Interviewer: A proline sits in a loop at the heart of this site, with helices nearby. The target is a LytTR family transcriptional regulator from Lactiplantibacillus pentosus, and the binder is a nanobody.

The target sequence is: MNHTRLNFSKRTVTAKLSEIVVANPSFIRVHRSFAVNVPNIEMMDRSLQMLMMNNGDQIPVARRMLAEVGAIIRSFNAGEGGVIGVQ

The starting nanobody is: QVQLVESGGGSVQAGGSLRLSCAASGNTSNIFTHGWFRQAPGKEREGVAALLVFFDKKYYADSVKGRFTVSLDNAKNTVYLQMNSLKPEDTALYYCAAPYLTRSSSTSRRSVYWYWGQGTQVTVSA

In silico complex, binder last:
Amino acid sequence: MNHTRLNFSKRTVTAKLSEIVVANPSFIRVHRSFAVNVPNIEMMDRSLQMLMMNNGDQIPVARRMLAEVGAIIRSFNAGEGGVIGVQ
Amino acid sequence: QVQLVESGGGSVQAGGSLRLSCAASGNTSNIFTHGWFRQAPGKEREGVAALLVFFDKKYYADSVKGRFTVSLDNAKNTVYLQMNSLKPEDTALYYCAAPYLTRSSSTSRRSVYWYWGQGTQVTVSA
Repeated sequence: MNHTRLNFSKRTVTAKLSEIVVANPSFIRVHRSFAVNVPNIEMMDRSLQMLMMNNGDQIPVARRMLAEVGAIIRSFNAGEGGVIGVQ
Repeated sequence: QVQLVESGGGSVQAGGSLRLSCAASGNTSNIFTHGWFRQAPGKEREGVAALLVFFDKKYYADSVKGRFTVSLDNAKNTVYLQMNSLKPEDTALYYCAAPYLTRSSSTSRRSVYWYWGQGTQVTVSA
């Protein structure tokens, strides 16, 4: 059983990634050990390679994933719900 | 706006196969995930499969893993769910969905809305 630490709006939990993603397809893996729910991202800092989550957690982003995570954030920012910050 | 239209449902005997299609139209450029869900009578809706477009990563519920395959045809903006070795417990109304971020005007809090299709019925007889 593969377990990944998953950041939700109010907490971070350890769970099987496939179970969470099929129920909540807005989750993305950002690091070998972390997946996050994209709407819960407050800000991405590209130079520090990290995400600030709405619950205050700081989540690392693998270097190879920075461009793709940025593209996903831009895709969400084009929607009606507002802007995730990027520095 | 995004519109999702499912097709391909029907009736089959156990052990049979069906392929569901979900055609997406409208402002699809900001869709990064497609999901398939199902709901049987008297049960809660459950996730079946998800496809993350940018990574071409696919996720499945344990109950369908090895039997169902999700795929995307980018040229047609169409997501497929190939369902093999069907069982009576797969009987359900199947929906495709795509999430997007919205913000409450009164609280400025983000939420996730899904665009949903109308559903396509799959019935598997013993």

How do they meet?

Designer: The proline, target P25, touches the binder's T33, F37 and W114, numbered sequentially rather than by an antibody scheme. The binder's CDR2 loop lies against the target helix bearing E68 and I72, while CDR3 reaches target P39, E42 and F76. All structures and changes in binding here come from computation, not measurement.

Interviewer: The first trial combines L52V+P99V+W114Y. Does it improve complementarity with the target?

Designer: Yes, predicted binding improves, and this becomes the working design. In CDR2, V52 gives up the leucine's contact with target I28. In CDR3, position 99 moves from target S26 to P25, and Y114 keeps touching P25. A closer fit around the proline may help, but no single mutation can take the credit.

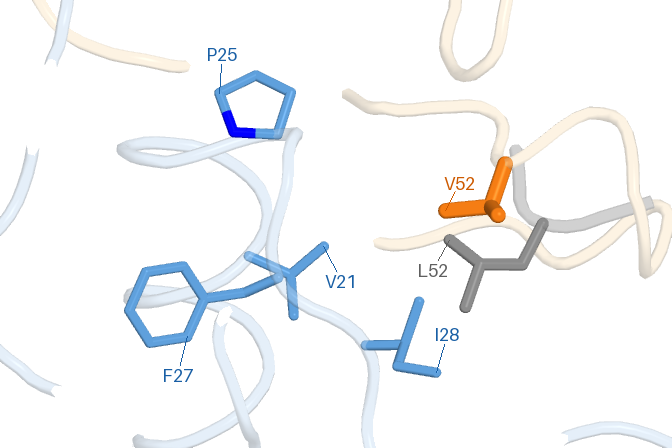
L52V near target V21, P25 and I28, with the old side chain gray, the new one orange and target residues blue. Dashes in these pictures mark polar contacts in a single prediction; only those that persist from model to model count as bonds in the text.

Interviewer: Is T102V, in CDR3, likely to harm binding?

Designer: No, it is predicted to be neutral. The threonine only grazes target F76, while the similarly sized but nonpolar valine rests on target V83. That contact brings no clear benefit, so T102 stays.

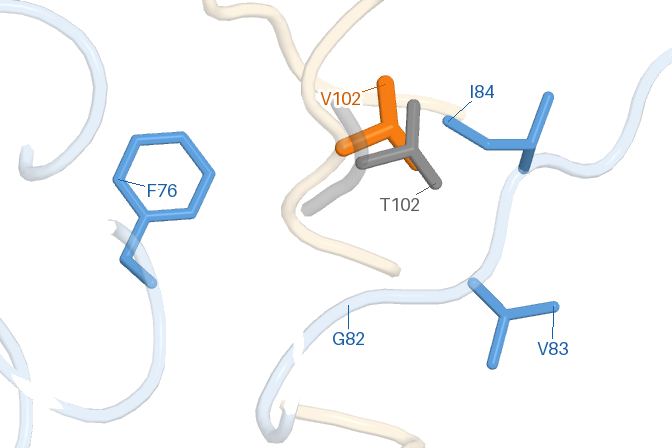
T102V beside target F76 and V83.

Interviewer: Would R110P, also in CDR3, be a step backward?

Designer: Yes, predicted binding worsens sharply. R110 lies against target P39 and F76 and hydrogen-bonds to the backbone of I41. Proline cannot donate that bond and restricts the loop's shape. Either could matter, but the variant cannot be placed reliably on the target.

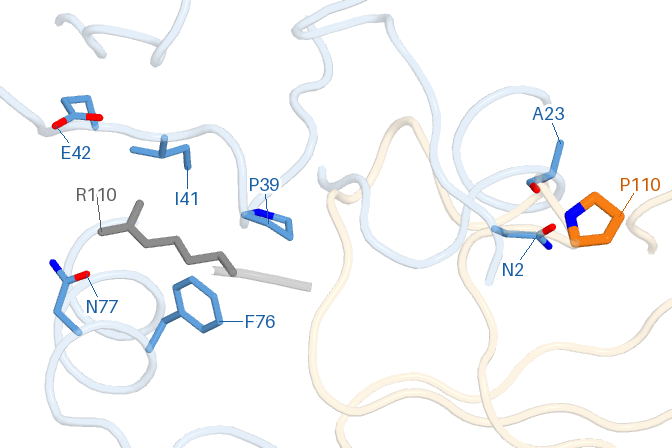
R110P laid onto the working design's pose, near target P39, I41, E42 and F76.

Interviewer: Does T33E, in CDR1, improve the fit?

Designer: No, modelled binding is far worse. T33 touches target P25 and hydrogen-bonds to its backbone. With glutamate, no dependable binding arrangement emerges. A longer, charged side chain that cannot donate the bond probably suits this spot poorly.

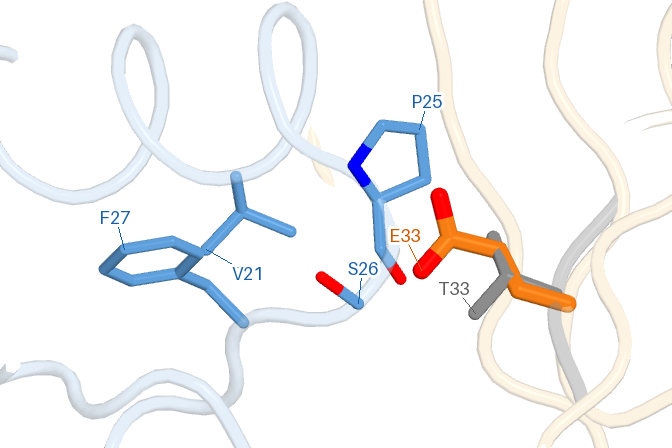
T33E overlaid on the working design's pose, beside target P25 and S26.

Interviewer: Is T33S likely to be harmful?

Designer: No, it is predicted to help, and it joins the working design. Serine keeps the hydroxyl, the hydrogen bond and the contact with target P25. Shedding a methyl group may let the surfaces settle together: binder A50 now reaches P25 too, and binder F37 meets target A23.

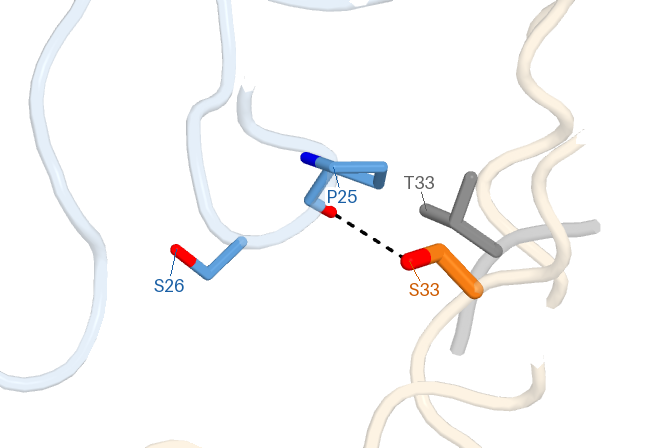
T33S beside target P25 and S26.

Interviewer: Would V112T+Y114W, both in CDR3, set the binder back?

Designer: Yes, predicted binding worsens. V112 sits against target S26, which the more polar threonine only brushes. W114 still touches target P25, but binder A50 loses that contact and binder L101 leaves S26. Looser packing on this target loop is a plausible cause, and either mutation could be responsible.

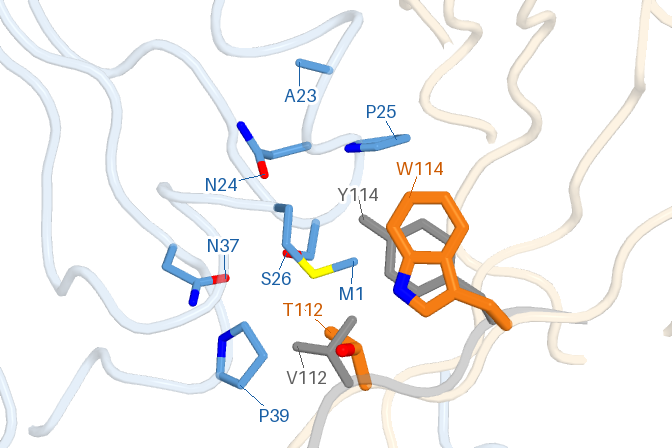
V112T+Y114W around target P25, S26 and P39.

Interviewer: Does R103N+S104L+Y114T make CDR3 more complementary to the target?

Designer: No, computed binding weakens. R103 lies along target G81 and G82 and bonds to the backbone of V83, whereas asparagine hardly reaches the target. L104 finds no lasting partner, and T114 loses the tyrosine's contact with target P25. The whole binder also shifts, so the causes are hard to separate.

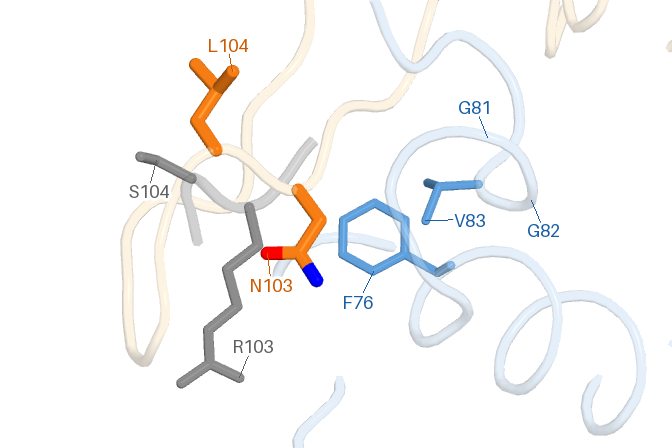
R103N+S104L near target F76, G81, G82 and V83.

Interviewer: Is F32M+S111G likely to hurt?

Designer: Yes, it is predicted to be harmful. In CDR1, F32 nestles among target S26, I28, V38 and I72. Methionine keeps only S26 and V38, and the binder shifts. Position 111 in CDR3 makes only glancing contact before and after, so I suspect the missing ring, although glycine could also loosen its loop.

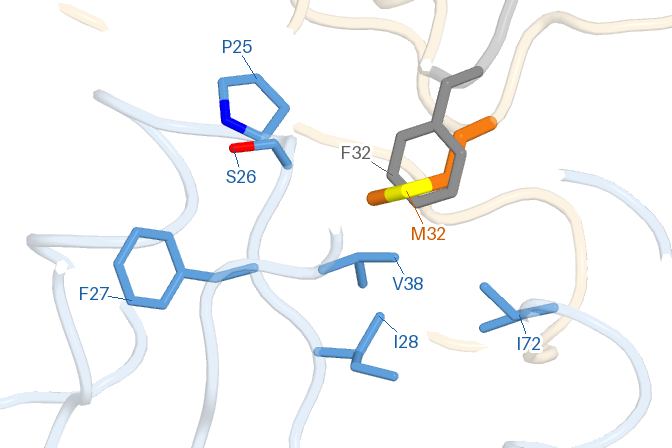
F32M among target S26, I28, V38 and I72.

Interviewer: Would S108G+R110P, in CDR3, be a step backward?

Designer: No, it is a predicted step forward, and both mutations are kept. The arginine's salt bridge to target E42 and hydrogen bond to the P39 backbone disappear, but proline fits against target P39, F76 and V83. G108 just brushes V83. Since R110P alone fares so badly, glycine may give the loop the freedom to accommodate proline. This design also carries T33S, though, so that remains an inference.

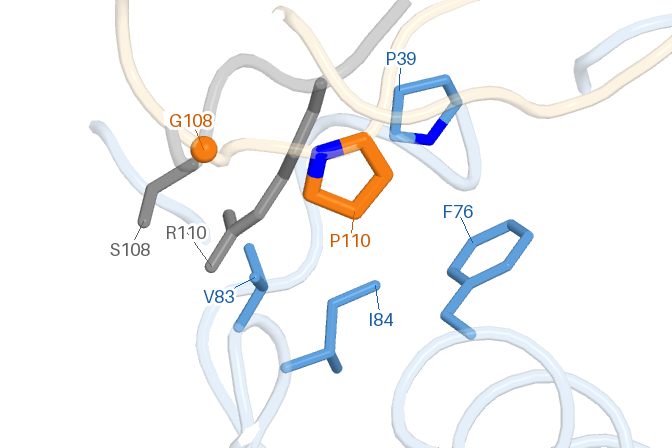
S108G+R110P near target P39, F76 and V83, with the old binder laid onto the new pose.

Interviewer: Does A50K+F55G+Y114P improve the match between the surfaces?

Designer: No, predicted binding falls steeply. In CDR2, A50 touches only target V22, while lysine hydrogen-bonds to the target backbone at V21, N24 and F27. But G55 abandons target E68 and I72, P114 leaves target P25, and the binder moves. The new hydrogen bonds apparently cannot make up for the lost aromatic packing and altered seating.

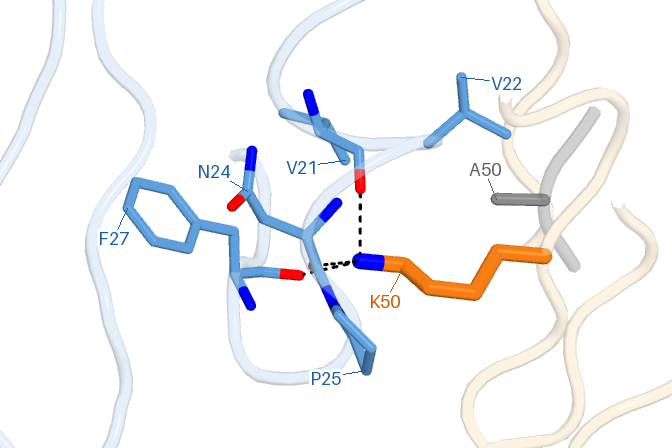
A50K beside target V21, N24, P25 and F27.

Interviewer: Is F54A+T102V likely to damage binding?

Designer: No, a gain is predicted, and both enter the working design. In CDR2, F54 spans target A71, I72 and S75. Alanine keeps only I72, but binder V52 now reaches I72 too, and binder Y59 bonds to the backbone of target R29. V102 merely skims target P39 and G81. Less bulk may let CDR2 sit better, though T102V, neutral in an earlier design, could contribute here.

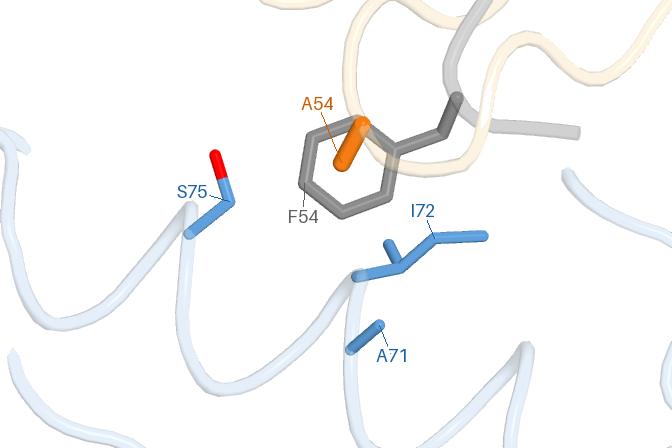
F54A against target A71, I72 and S75.

Interviewer: Would F55G on its own be a setback?

Designer: Yes, modelled binding worsens. This CDR2 ring rests on target E68, and glycine makes no stable contact. Binder A50 also loses target V22. The ring seems to provide useful cover for the helix, and glycine's flexibility may add to the cost.

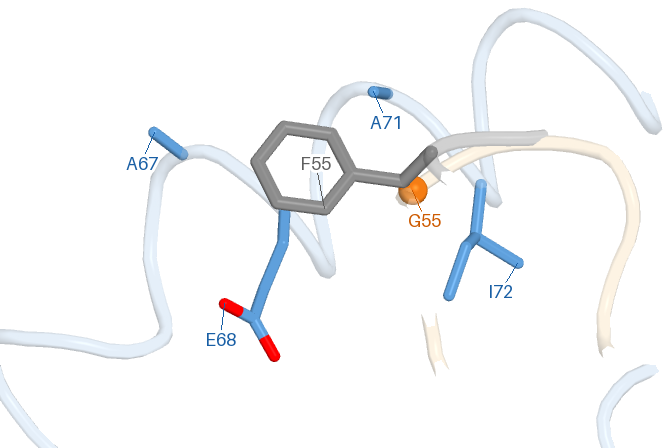
F55G near target E68, A71 and I72.

Interviewer: Does Y100K+V112S, in CDR3, improve complementarity?

Designer: No, predicted binding declines. Neither tyrosine nor lysine at 100 holds a target contact, so the contacts cannot explain any effect there. At 112, serine only grazes target S26, where valine sits snugly. As with threonine, a polar replacement seems to pack less well.

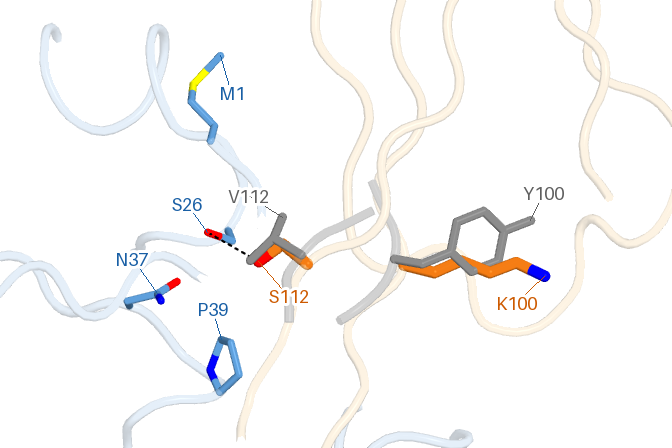
Y100K+V112S with target S26, N37 and P39.

Interviewer: Is F32S+V112N likely to be harmful?

Designer: Yes, the predicted harm is large. F32 touches target S26, V38 and I72, and V112 also meets S26. Making both polar presumably strips hydrophobic packing from CDR1 and CDR3 at once, but the variant's position is too uncertain to describe new contacts.

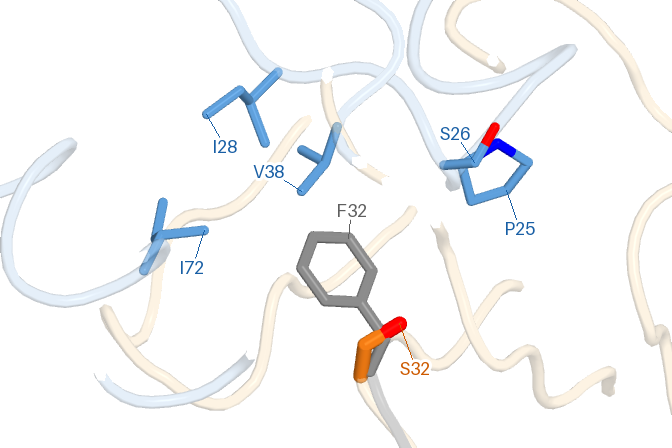
F32S placed on the working design's pose, among target S26, V38 and I72.

Interviewer: Would K57T, in CDR2, be a step backward?

Designer: No, the prediction is a step forward, and T57 is kept. Lysine forms a salt bridge with target E68, and threonine replaces it with a hydrogen bond while staying in contact. Binder Y59 gains packing on target I28, and binder D62 and R103 gain hydrogen bonds to target S18 and P39, respectively. A short side chain may engage E68 with less loss of mobility than lysine suffers.

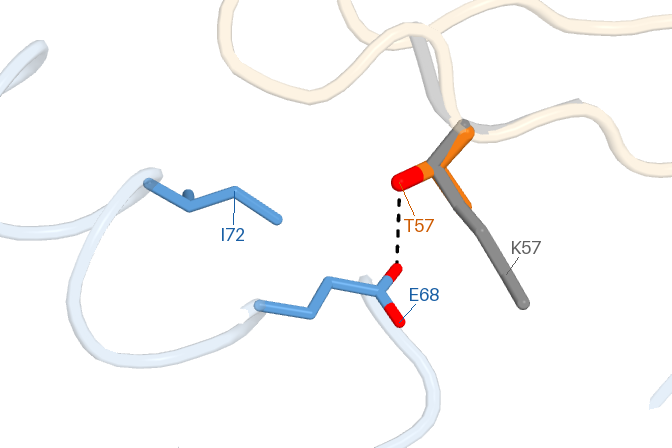
K57T beside target E68 and I72.

Interviewer: Does R103Y+V112F give CDR3 a better fit?

Designer: No, binding is predicted to worsen. R103 now bonds to the target backbone at P39, I41 and G81 and pairs with E42. Tyrosine instead bonds to the backbone of target F76, while binder R109 takes over E42. F112 keeps target S26 and adds P39, but binder L101 loses both, along with V38. The larger ring may be displacing a useful neighbour.

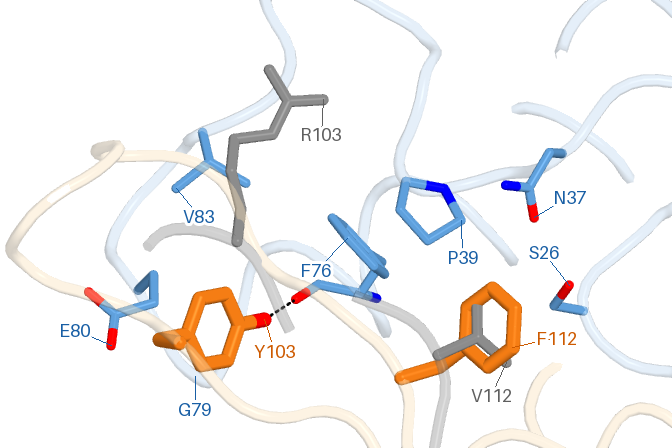
R103Y+V112F near target S26, P39, F76 and V83, with the old binder laid onto the new pose.

Interviewer: Is A54V+R103D+S104A likely to hurt binding?

Designer: Yes, it is predicted to hurt badly. D103 loses the arginine's hydrogen bonds and salt bridge, touching only target G82. V54 adds target A71 and S75 to its I72 contact, and position 104 remains unengaged. Reversing the charge of target E42's partner is my main suspect, although renewed bulk at 54 could also cost something.

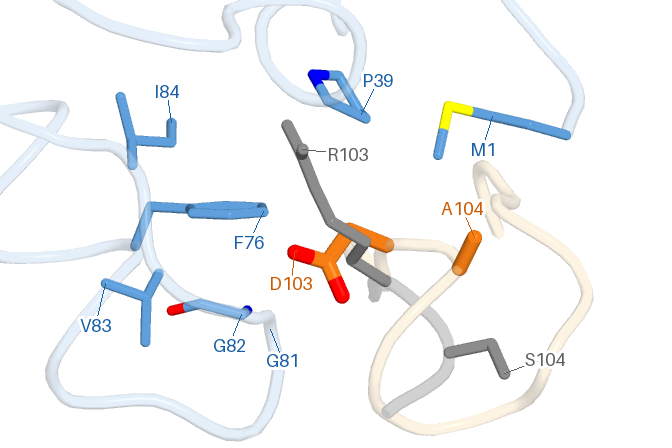
R103D+S104A near target P39, G81 and G82.

Interviewer: Would F32W, in CDR1, move the binder backward?

Designer: Yes, predicted binding worsens, so F32 stays. Tryptophan keeps target V38 and I72 and reaches S75 and F76, but lets go of S26. Binder V52 also loses target I72. The bigger ring seems to fit less well between the target's loop and helix.

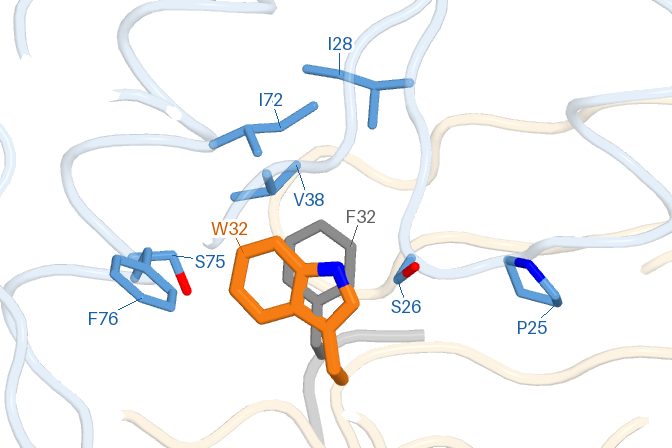
F32W among target S26, V38, I72, S75 and F76.

Interviewer: Which design comes out best overall?

Designer: The one carrying T33S+L52V+F54A+K57T+P99V+T102V+S108G+R110P+W114Y. It is predicted to bind far better than the start, and its interface is modelled with confidence.

Its sequence is: QVQLVESGGGSVQAGGSLRLSCAASGNTSNIFSHGWFRQAPGKEREGVAALVVAFDTKYYADSVKGRFTVSLDNAKNTVYLQMNSLKPEDTALYYCAAVYLVRSSSTGRPSVYYYWGQGTQVTVSA

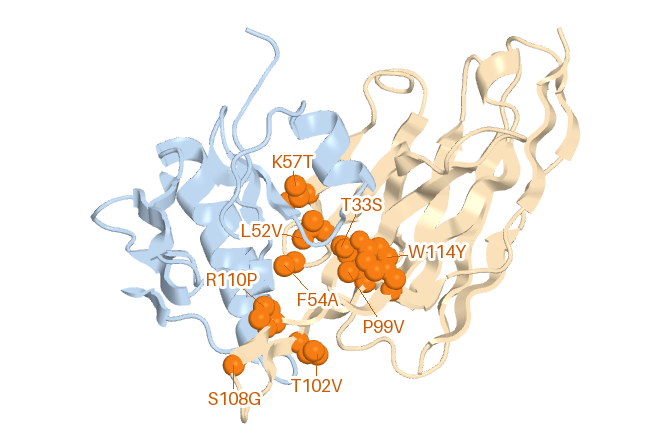
The final complex, with the target pale blue, the binder pale orange and side chains that differ from the start as orange spheres.

Interviewer: What does this target want from a binder?

Designer: The predictions favor a close fit around target P25, with a small hydrogen-bond donor at binder position 33 and packing from F37, A50, V99 and Y114. Next to that, they favor phenylalanine at 32, bridging target S26, V38 and I72, with the binder's aliphatic L101 and V112 against S26.

Along the target's E68 and I72 helix, they favor compact side chains at binder 52 and 54, a ring at 55 and a short hydroxyl side chain at 57, while Y59 bonds to the backbone of target R29. In CDR3, they favor arginine at 103 for target E42 and the nearby backbone. Proline at 110 suits target P39, but is favored only in designs that also have G108 and S33.

They argue against glutamate at 33, tryptophan at 32 and glycine at 55. Smaller residues at 32, polar or bulky ones at 112, losing the ring at 114 and replacing R103, especially with an acid, also look unfavorable, though that evidence comes only from combined mutations.